Target, a DUF3168 domain-containing protein from Viridibacillus (possibly one domain of it): MAYELPFLDLQIAIIKKLKSDPALMAKAKGVFDAVQKNQAFPYITVGEPFSMPFDTKHSTGEELNLTIHVWSQYNGKREAYELLSMCQSQLMHRGYDVTGFKIESIVRKGTQVFDDVDASTKHGVLNMKYTITNK

Starting design, a 91-residue minibinder: DDIEEELERLAKRVLRYARRPKVDERQLRRFMREFQRLAREFRRRRDDDDDDLFQLMSLMNEFLHEMIRYVRGENSPHVKRYARMIREFFR

Folding the sequences together gives this model.
Amino acid sequence: MAYELPFLDLQIAIIKKLKSDPALMAKAKGVFDAVQKNQAFPYITVGEPFSMPFDTKHSTGEELNLTIHVWSQYNGKREAYELLSMCQSQLMHRGYDVTGFKIESIVRKGTQVFDDVDASTKHGVLNMKYTITNK
Amino acid sequence: DDIEEELERLAKRVLRYARRPKVDERQLRRFMREFQRLAREFRRRRDDDDDDLFQLMSLMNEFLHEMIRYVRGENSPHVKRYARMIREFFR
Repeated sequence: MAYELPFLDLQIAIIKKLKSDPALMAKAKGVFDAVQKNQAFPYITVGEPFSMPFDTKHSTGEELNLTIHVWSQYNGKREAYELLSMCQSQLMHRGYDVTGFKIESIVRKGTQVFDDVDASTKHGVLNMKYTITNK
Repeated sequence: DDIEEELERLAKRVLRYARRPKVDERQLRRFMREFQRLAREFRRRRDDDDDDLFQLMSLMNEFLHEMIRYVRGENSPHVKRYARMIREFFR
């Protein structure tokens, strides 16, 4: 059972894609796969992918699922919604910097913003599904 | 239906395990393998997307990875948040 390098490569490509948007980076304090101590709000984390394999007649592919998280301490949900919208727009555009695989499709699965129970932190979630194949 | 029940059962076992005073990375990785098996069965048995079930699977994946960061002594600020989201999924 192979543990695919595409998981890490996709995560890196998503981080790079988000960081390439100057408007997003003017609002977010950073985009990470793992949060450093004392990270200033707002910030964005790119979740860990998980795979649902599929095959076609002509190629073997992977359905990689992951979540983009927005963490905000703005008083209200506006900042989280704005950051999620910017992430969604940037990720639905072409131009991912990937090597060794092809992104066949990108599907936005949904978004939601939650209040945090123990702080004034708002948590935004954007679920993404990437269908990829080997080059 | 059956896959949803299996996933719920796994989620509850994982949450119960995570409350123990000592959490073992090997056991977390065994849970991850079981989760991956269910995700593959879910895809094979269903043709349509279920956004709620997709969300639960995403939360489980995030929680298990955050827990691994925690037991490794890495910064893991979202453990309690993900656990809460999983618990609330079943209410």

The site is a face of the target's β-sheet and its adjoining loops. Binder helix 2 lies over target F50, M52 and P53, near E63. Helix 3 runs from target K109 and N127 across to E48, and the loop after it meets target V35, Q36 and K37. Helix 4 covers target H69, W71, F114 and H123. All structures and binding changes here come from a model that predicts and scores interfaces, and none is measured. Each mutant is made from the baseline, the best design so far, and changes are always to the binder.

R69Y/R81F scores far below the starting design. Y69 replaces a salt bridge to target E48 with a hydrogen bond. R81 lay against target W71 and hydrogen-bonded to H123, whereas F81 contacts H69, F114, H123 and V125. The binder shifts, losing the salt bridges from its R43 to target E63 and its D49 to target K109, which the new aromatic packing apparently cannot offset.

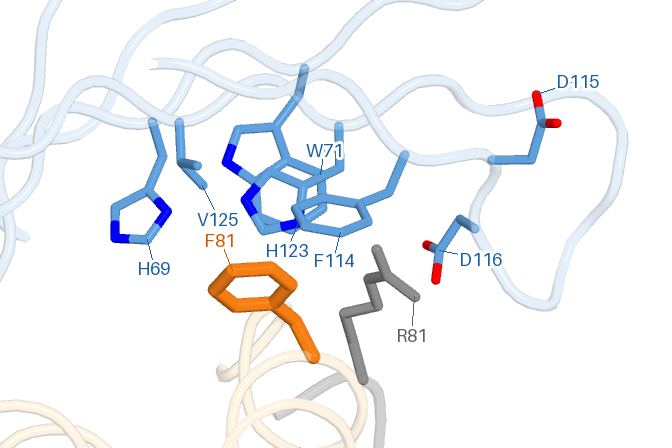
R81F beside target H69, W71, F114 and H123, with the old side chain gray, the new one orange and target residues blue. Each close-up shows one of several predicted models, with close polar atoms joined by dashes; the text follows the consensus of the predictions, so the two can differ.

R43Q/S58M lowers predicted affinity. Q43 still touches target M52 but has no charge to pair with E63. M58 reaches target F50, N65 and L66, where serine made only glancing contact. Binder D49 and D51 also lose their salt bridges to target K109, so the mutant may be giving up more in charge pairing than it gains in packing.

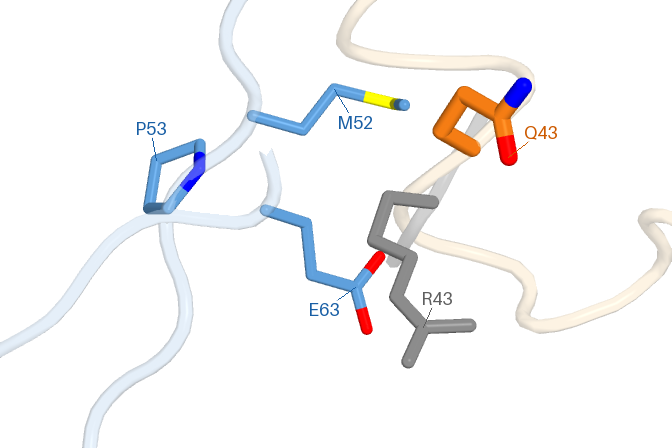
R43Q with target M52, P53 and E63.

With Q55F/N75E/R81L, the score falls far below the baseline. F55 rests on target Q112, V125 and N127 but cannot keep glutamine's hydrogen bond to N127. E75 loses asparagine's bonds to the backbone of target V35 and Q36, and L81 keeps W71 while losing H123. Each change removes hydrogen bonding, a plausible cost that cannot be pinned on any one of them.

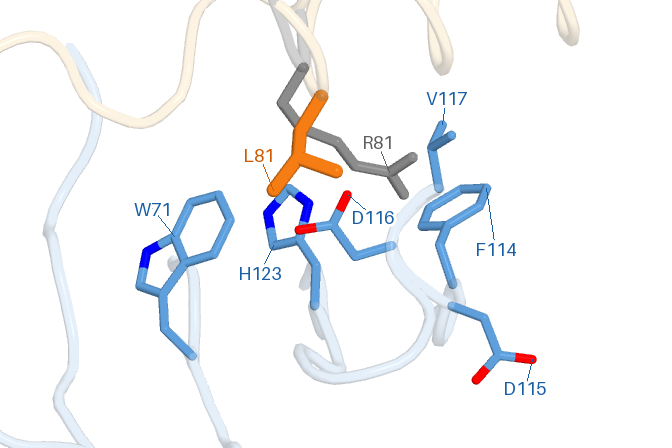
R81L with target W71, F114, V117 and H123.

N61E/H78Y also scores far lower, and the model cannot place it reliably. In the baseline, N61 lies on target F50 and bonds to the backbone of E48, while H78 bonds to target Y43 and sits against W71. An acid near E48 or a larger ring near Y43 could be disruptive, but there are no dependable new contacts to check.

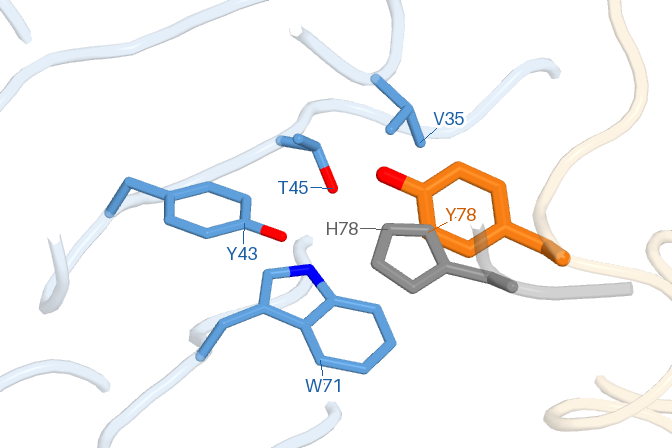
H78Y with target V35, Y43, T45 and W71.

R33A/R40L leaves predicted affinity about the same and is not kept. Neither residue at binder position 33 holds a lasting contact, and L40 leans on target P53 as arginine did. That contact seems to need only the side chain's hydrocarbon portion.

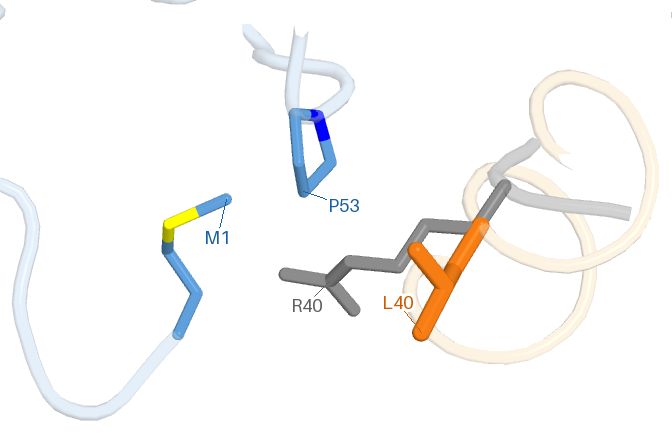
R40L with target M1 and P53.

R81Y scores below the baseline. Tyrosine contacts target H69, F114, H123 and V125 and hydrogen-bonds to N127, but leaves W71. As with F81, the binder moves and the salt bridges from its R43 and D49 to target E63 and K109 break. This isolated change suggests that a ring at 81 fits only by displacing contacts elsewhere.

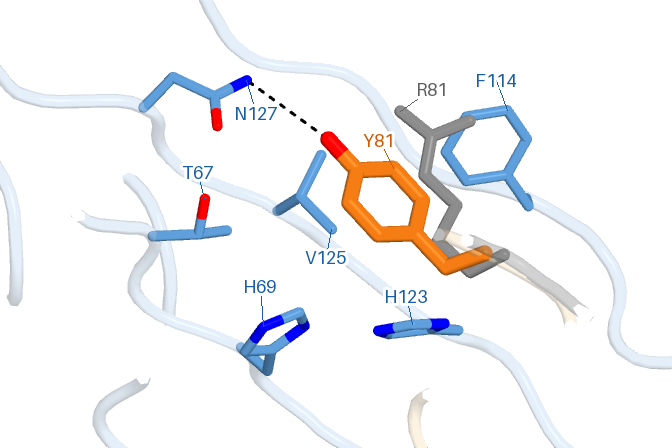
R81Y with target H69, F114, H123, V125 and N127, the old binder laid onto the new pose.

S58N makes no clear difference to the score and is set aside. Serine grazes target F50, T67 and N127, and asparagine extends that light touch to N65 and L66 without forming a firm interaction.

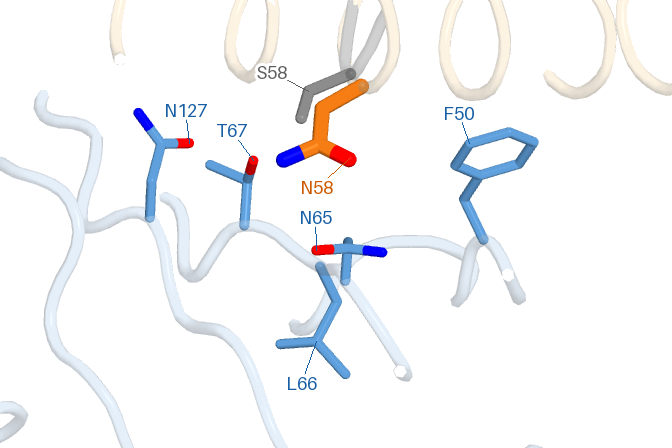
S58N with target F50, N65, L66, T67 and N127.

For R43N/F54Q, predicted affinity is lower. N43 retains target M52 but loses the salt bridge to E63. Q54 hydrogen-bonds to target N65 in place of phenylalanine's packing against N65 and K109, and binder D51 no longer pairs with K109. Lost charge pairing is again a likely cost, though the changes cannot be separated.

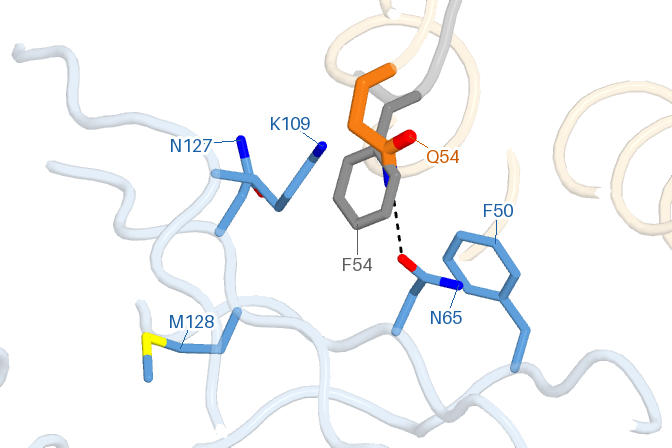
F54Q with target F50, N65, K109 and N127.

F54V scores above the starting design and becomes the baseline. Valine keeps the contact with target N65 and lets go of K109. Binder A39 now meets target F50 and binder N61 bonds to the backbone of target P49, while binder M57 loses target M52 and binder E62 loses its bond to target E48. A compact, nonpolar side chain may let the helices settle better, but this mixed exchange does not fully explain the gain.

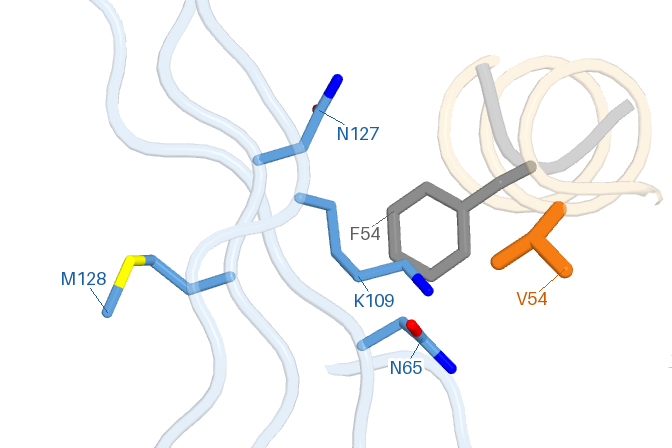
F54V with target N65, K109, N127 and M128.

R45K scores level with the baseline and is not carried forward. The swap preserves charge at a position with no persistent target contact, and a salt bridge appearing between binder D49 and target K129 brings no evident benefit.

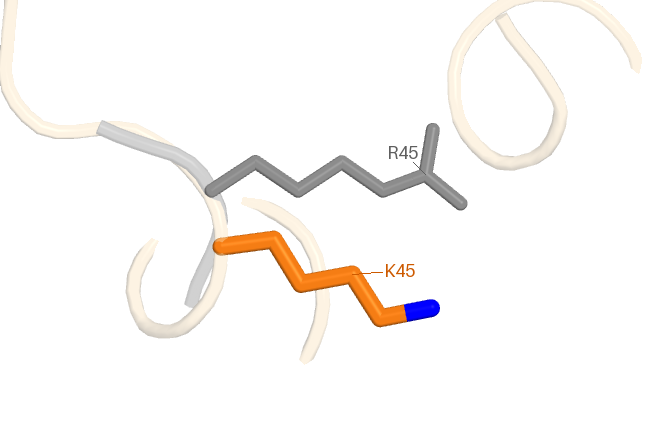
R45K, with no target residue close enough to be drawn.

R81S/M85R raises predicted affinity, and both changes join the baseline. S81 gives up arginine's contacts with target F114, V117 and H123, but stays on W71 and hydrogen-bonds to D116. R85 keeps methionine's contact with target F114, loses H123 and brings a positive charge near the acidic D115 and D116. Binder K80 and Y82 pick up target V117 and H123, respectively. A small polar residue at 81 may give helix 4 room that the rings did not, although the credit belongs to the pair.

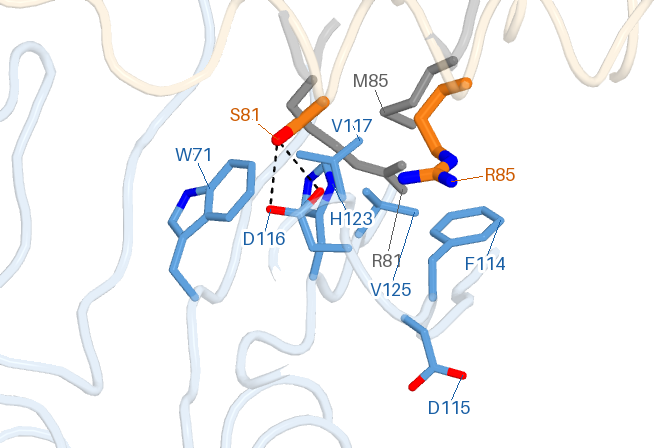
R81S/M85R with target W71, F114, D115, D116 and H123.

Predicted affinity is essentially unchanged by Q36E/H65F/N75Y, so the baseline stands. Binder position 36 makes no stable contact either way, and F65 lies against target E48 as histidine did. Y75 exchanges backbone hydrogen bonds for packing along target V35, Q36 and K37, apparently an even trade.

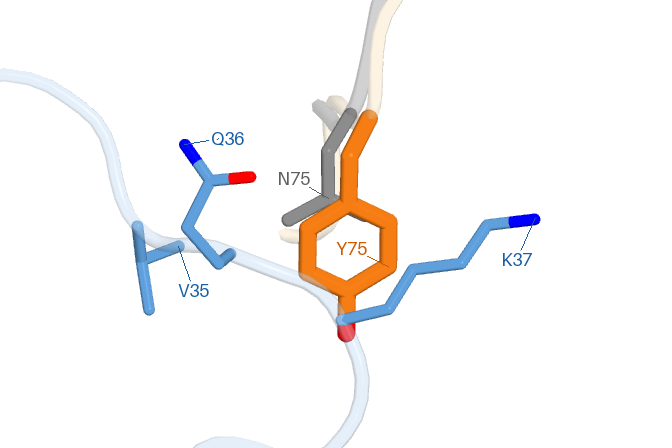
N75Y with target V35, Q36 and K37.

F42Y/S58N/H65F scores above the baseline and replaces it. Y42 and F65 keep their predecessors' contacts with target M52 and E48. N58 now sits against target F50 and hydrogen-bonds to N127, and binder R85 gains a bond to the backbone of target D115. The new bonds may help, but S58N was neutral alone on an earlier baseline and H65F was part of a neutral mutant, so no single change can claim the gain.

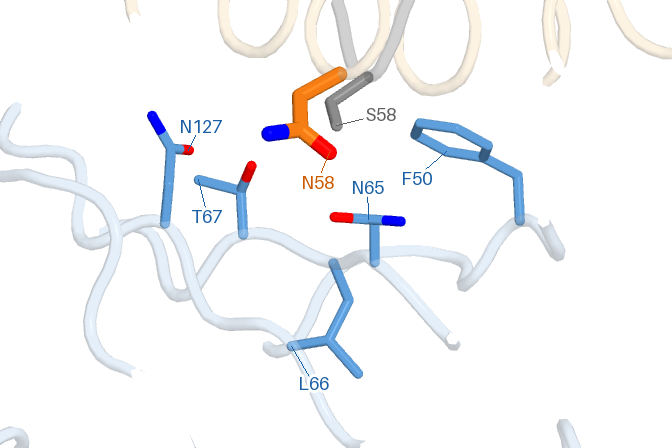
S58N with target F50, N65, T67 and N127.

E62F/Y82W/R85Y scores far below the baseline and yields no trustworthy pose. It removes binder E62's hydrogen bonds to target H69 and the E48 backbone, along with binder R85's bond to target D115 and salt bridge to D116. It also enlarges Y82, which sat against target H69, W71 and H123. Crowding and lost polar contacts are both possible causes.

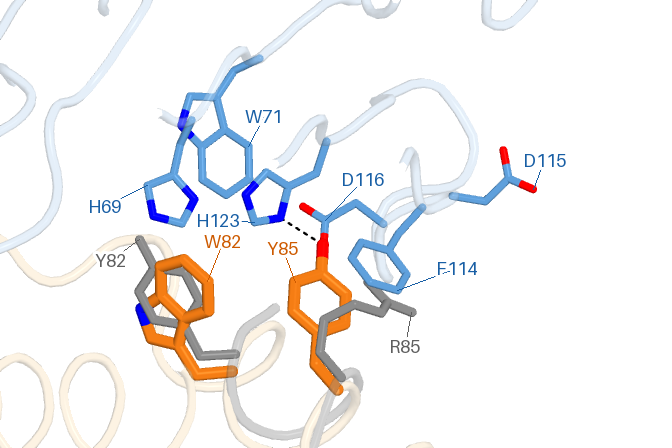
Y82W and R85Y with target H69, W71, F114, D115, D116 and H123.

N75Y by itself scores about the same as the baseline and is not kept. The ring again spreads over target V35, Q36 and K37, and binder P77 gains contact with V35. This seems only to compensate for asparagine's lost hydrogen bond to the V35 backbone.

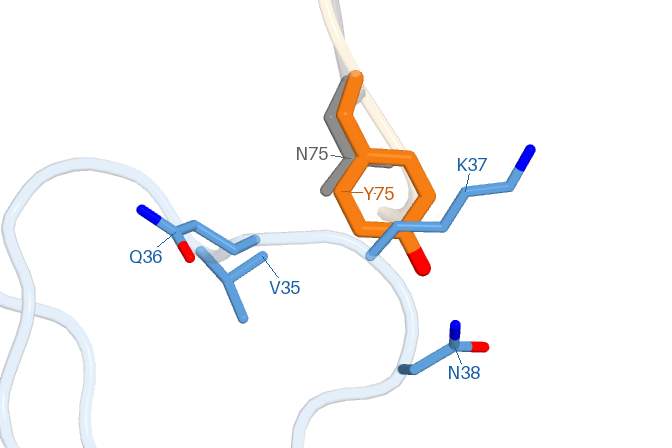
N75Y with target V35, Q36, K37 and N38.

For L59F/N75Y, predicted affinity is higher, and the pair enters the baseline. Y75 makes the same contacts as it did alone. F59 reaches the hydrophobic target V125, where leucine had no regular partner, and binder Q55 gains a hydrogen bond to target N127, though binder R85 loses its bond to target D115. Since N75Y was neutral on this same baseline, L59F is the likely source of the gain, alone or together with Y75.

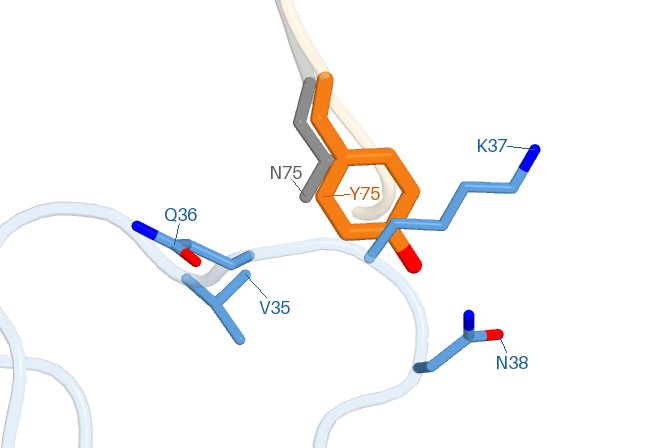
N75Y with target V35, Q36, K37 and N38.

R43Q/Q55M/F65M scores below the baseline and is dropped. Q43 escapes the nearby positive charge of target K129 but forfeits the salt bridge to E63. M55 touches target Q112 without glutamine's hydrogen bonds to Q112 and N127, while M65 preserves the contact with target E48. The polar losses are the likeliest explanation.

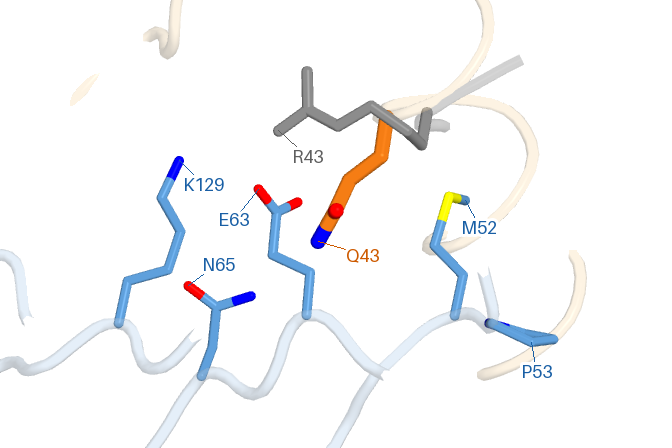
R43Q with target M52, E63, N65 and K129.

The best design carries F42Y/F54V/S58N/L59F/H65F/N75Y/R81S/M85R. It scores far above the start, with a confidently predicted interface.

Final design: DDIEEELERLAKRVLRYARRPKVDERQLRRFMREFQRLAREYRRRRDDDDDDLVQLMNFMNEFLFEMIRYVRGEYSPHVKSYARRIREFFR

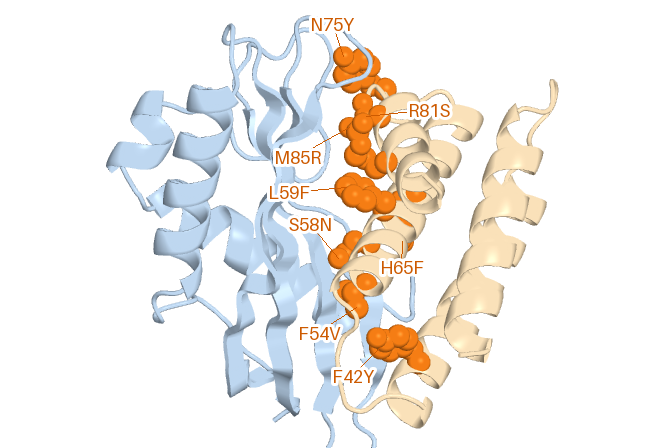
The whole final complex, with the target pale blue, the binder pale orange and side chains that differ from the start as orange spheres.

The predictions favor a binder that covers this target's hydrophobic patches while keeping its polar partners. Binder F35, A39, Y42 and M57 cover target F50 and M52. A compact valine is preferred to phenylalanine at binder position 54, and phenylalanine at 59 appears useful for reaching target V125. On helix 4, the favored combination is a small polar residue at 81, near target W71 and D116, with arginine at 85 over target F114 and Y82 against target H69, W71 and H123.

Around that packing, the favored designs keep binder R43 paired with target E63, binder D49 and D51 with target K109, and binder R69 with target E48. They also keep the hydrogen-bonding side chains of binder Q55, N61, E62 and H78, facing target N127, the E48 backbone, H69 and Y43, respectively. Every mutant replacing R43, Q55, N61, E62, R69 or H78 scores lower, although each carries other changes too. Binder positions 33, 36, 40, 45 and 65 appear more tolerant, and 75 accepts asparagine or tyrosine. The predictions argue against an aromatic ring at 81 and, more broadly, against adding bulk at the expense of salt bridges and hydrogen bonds.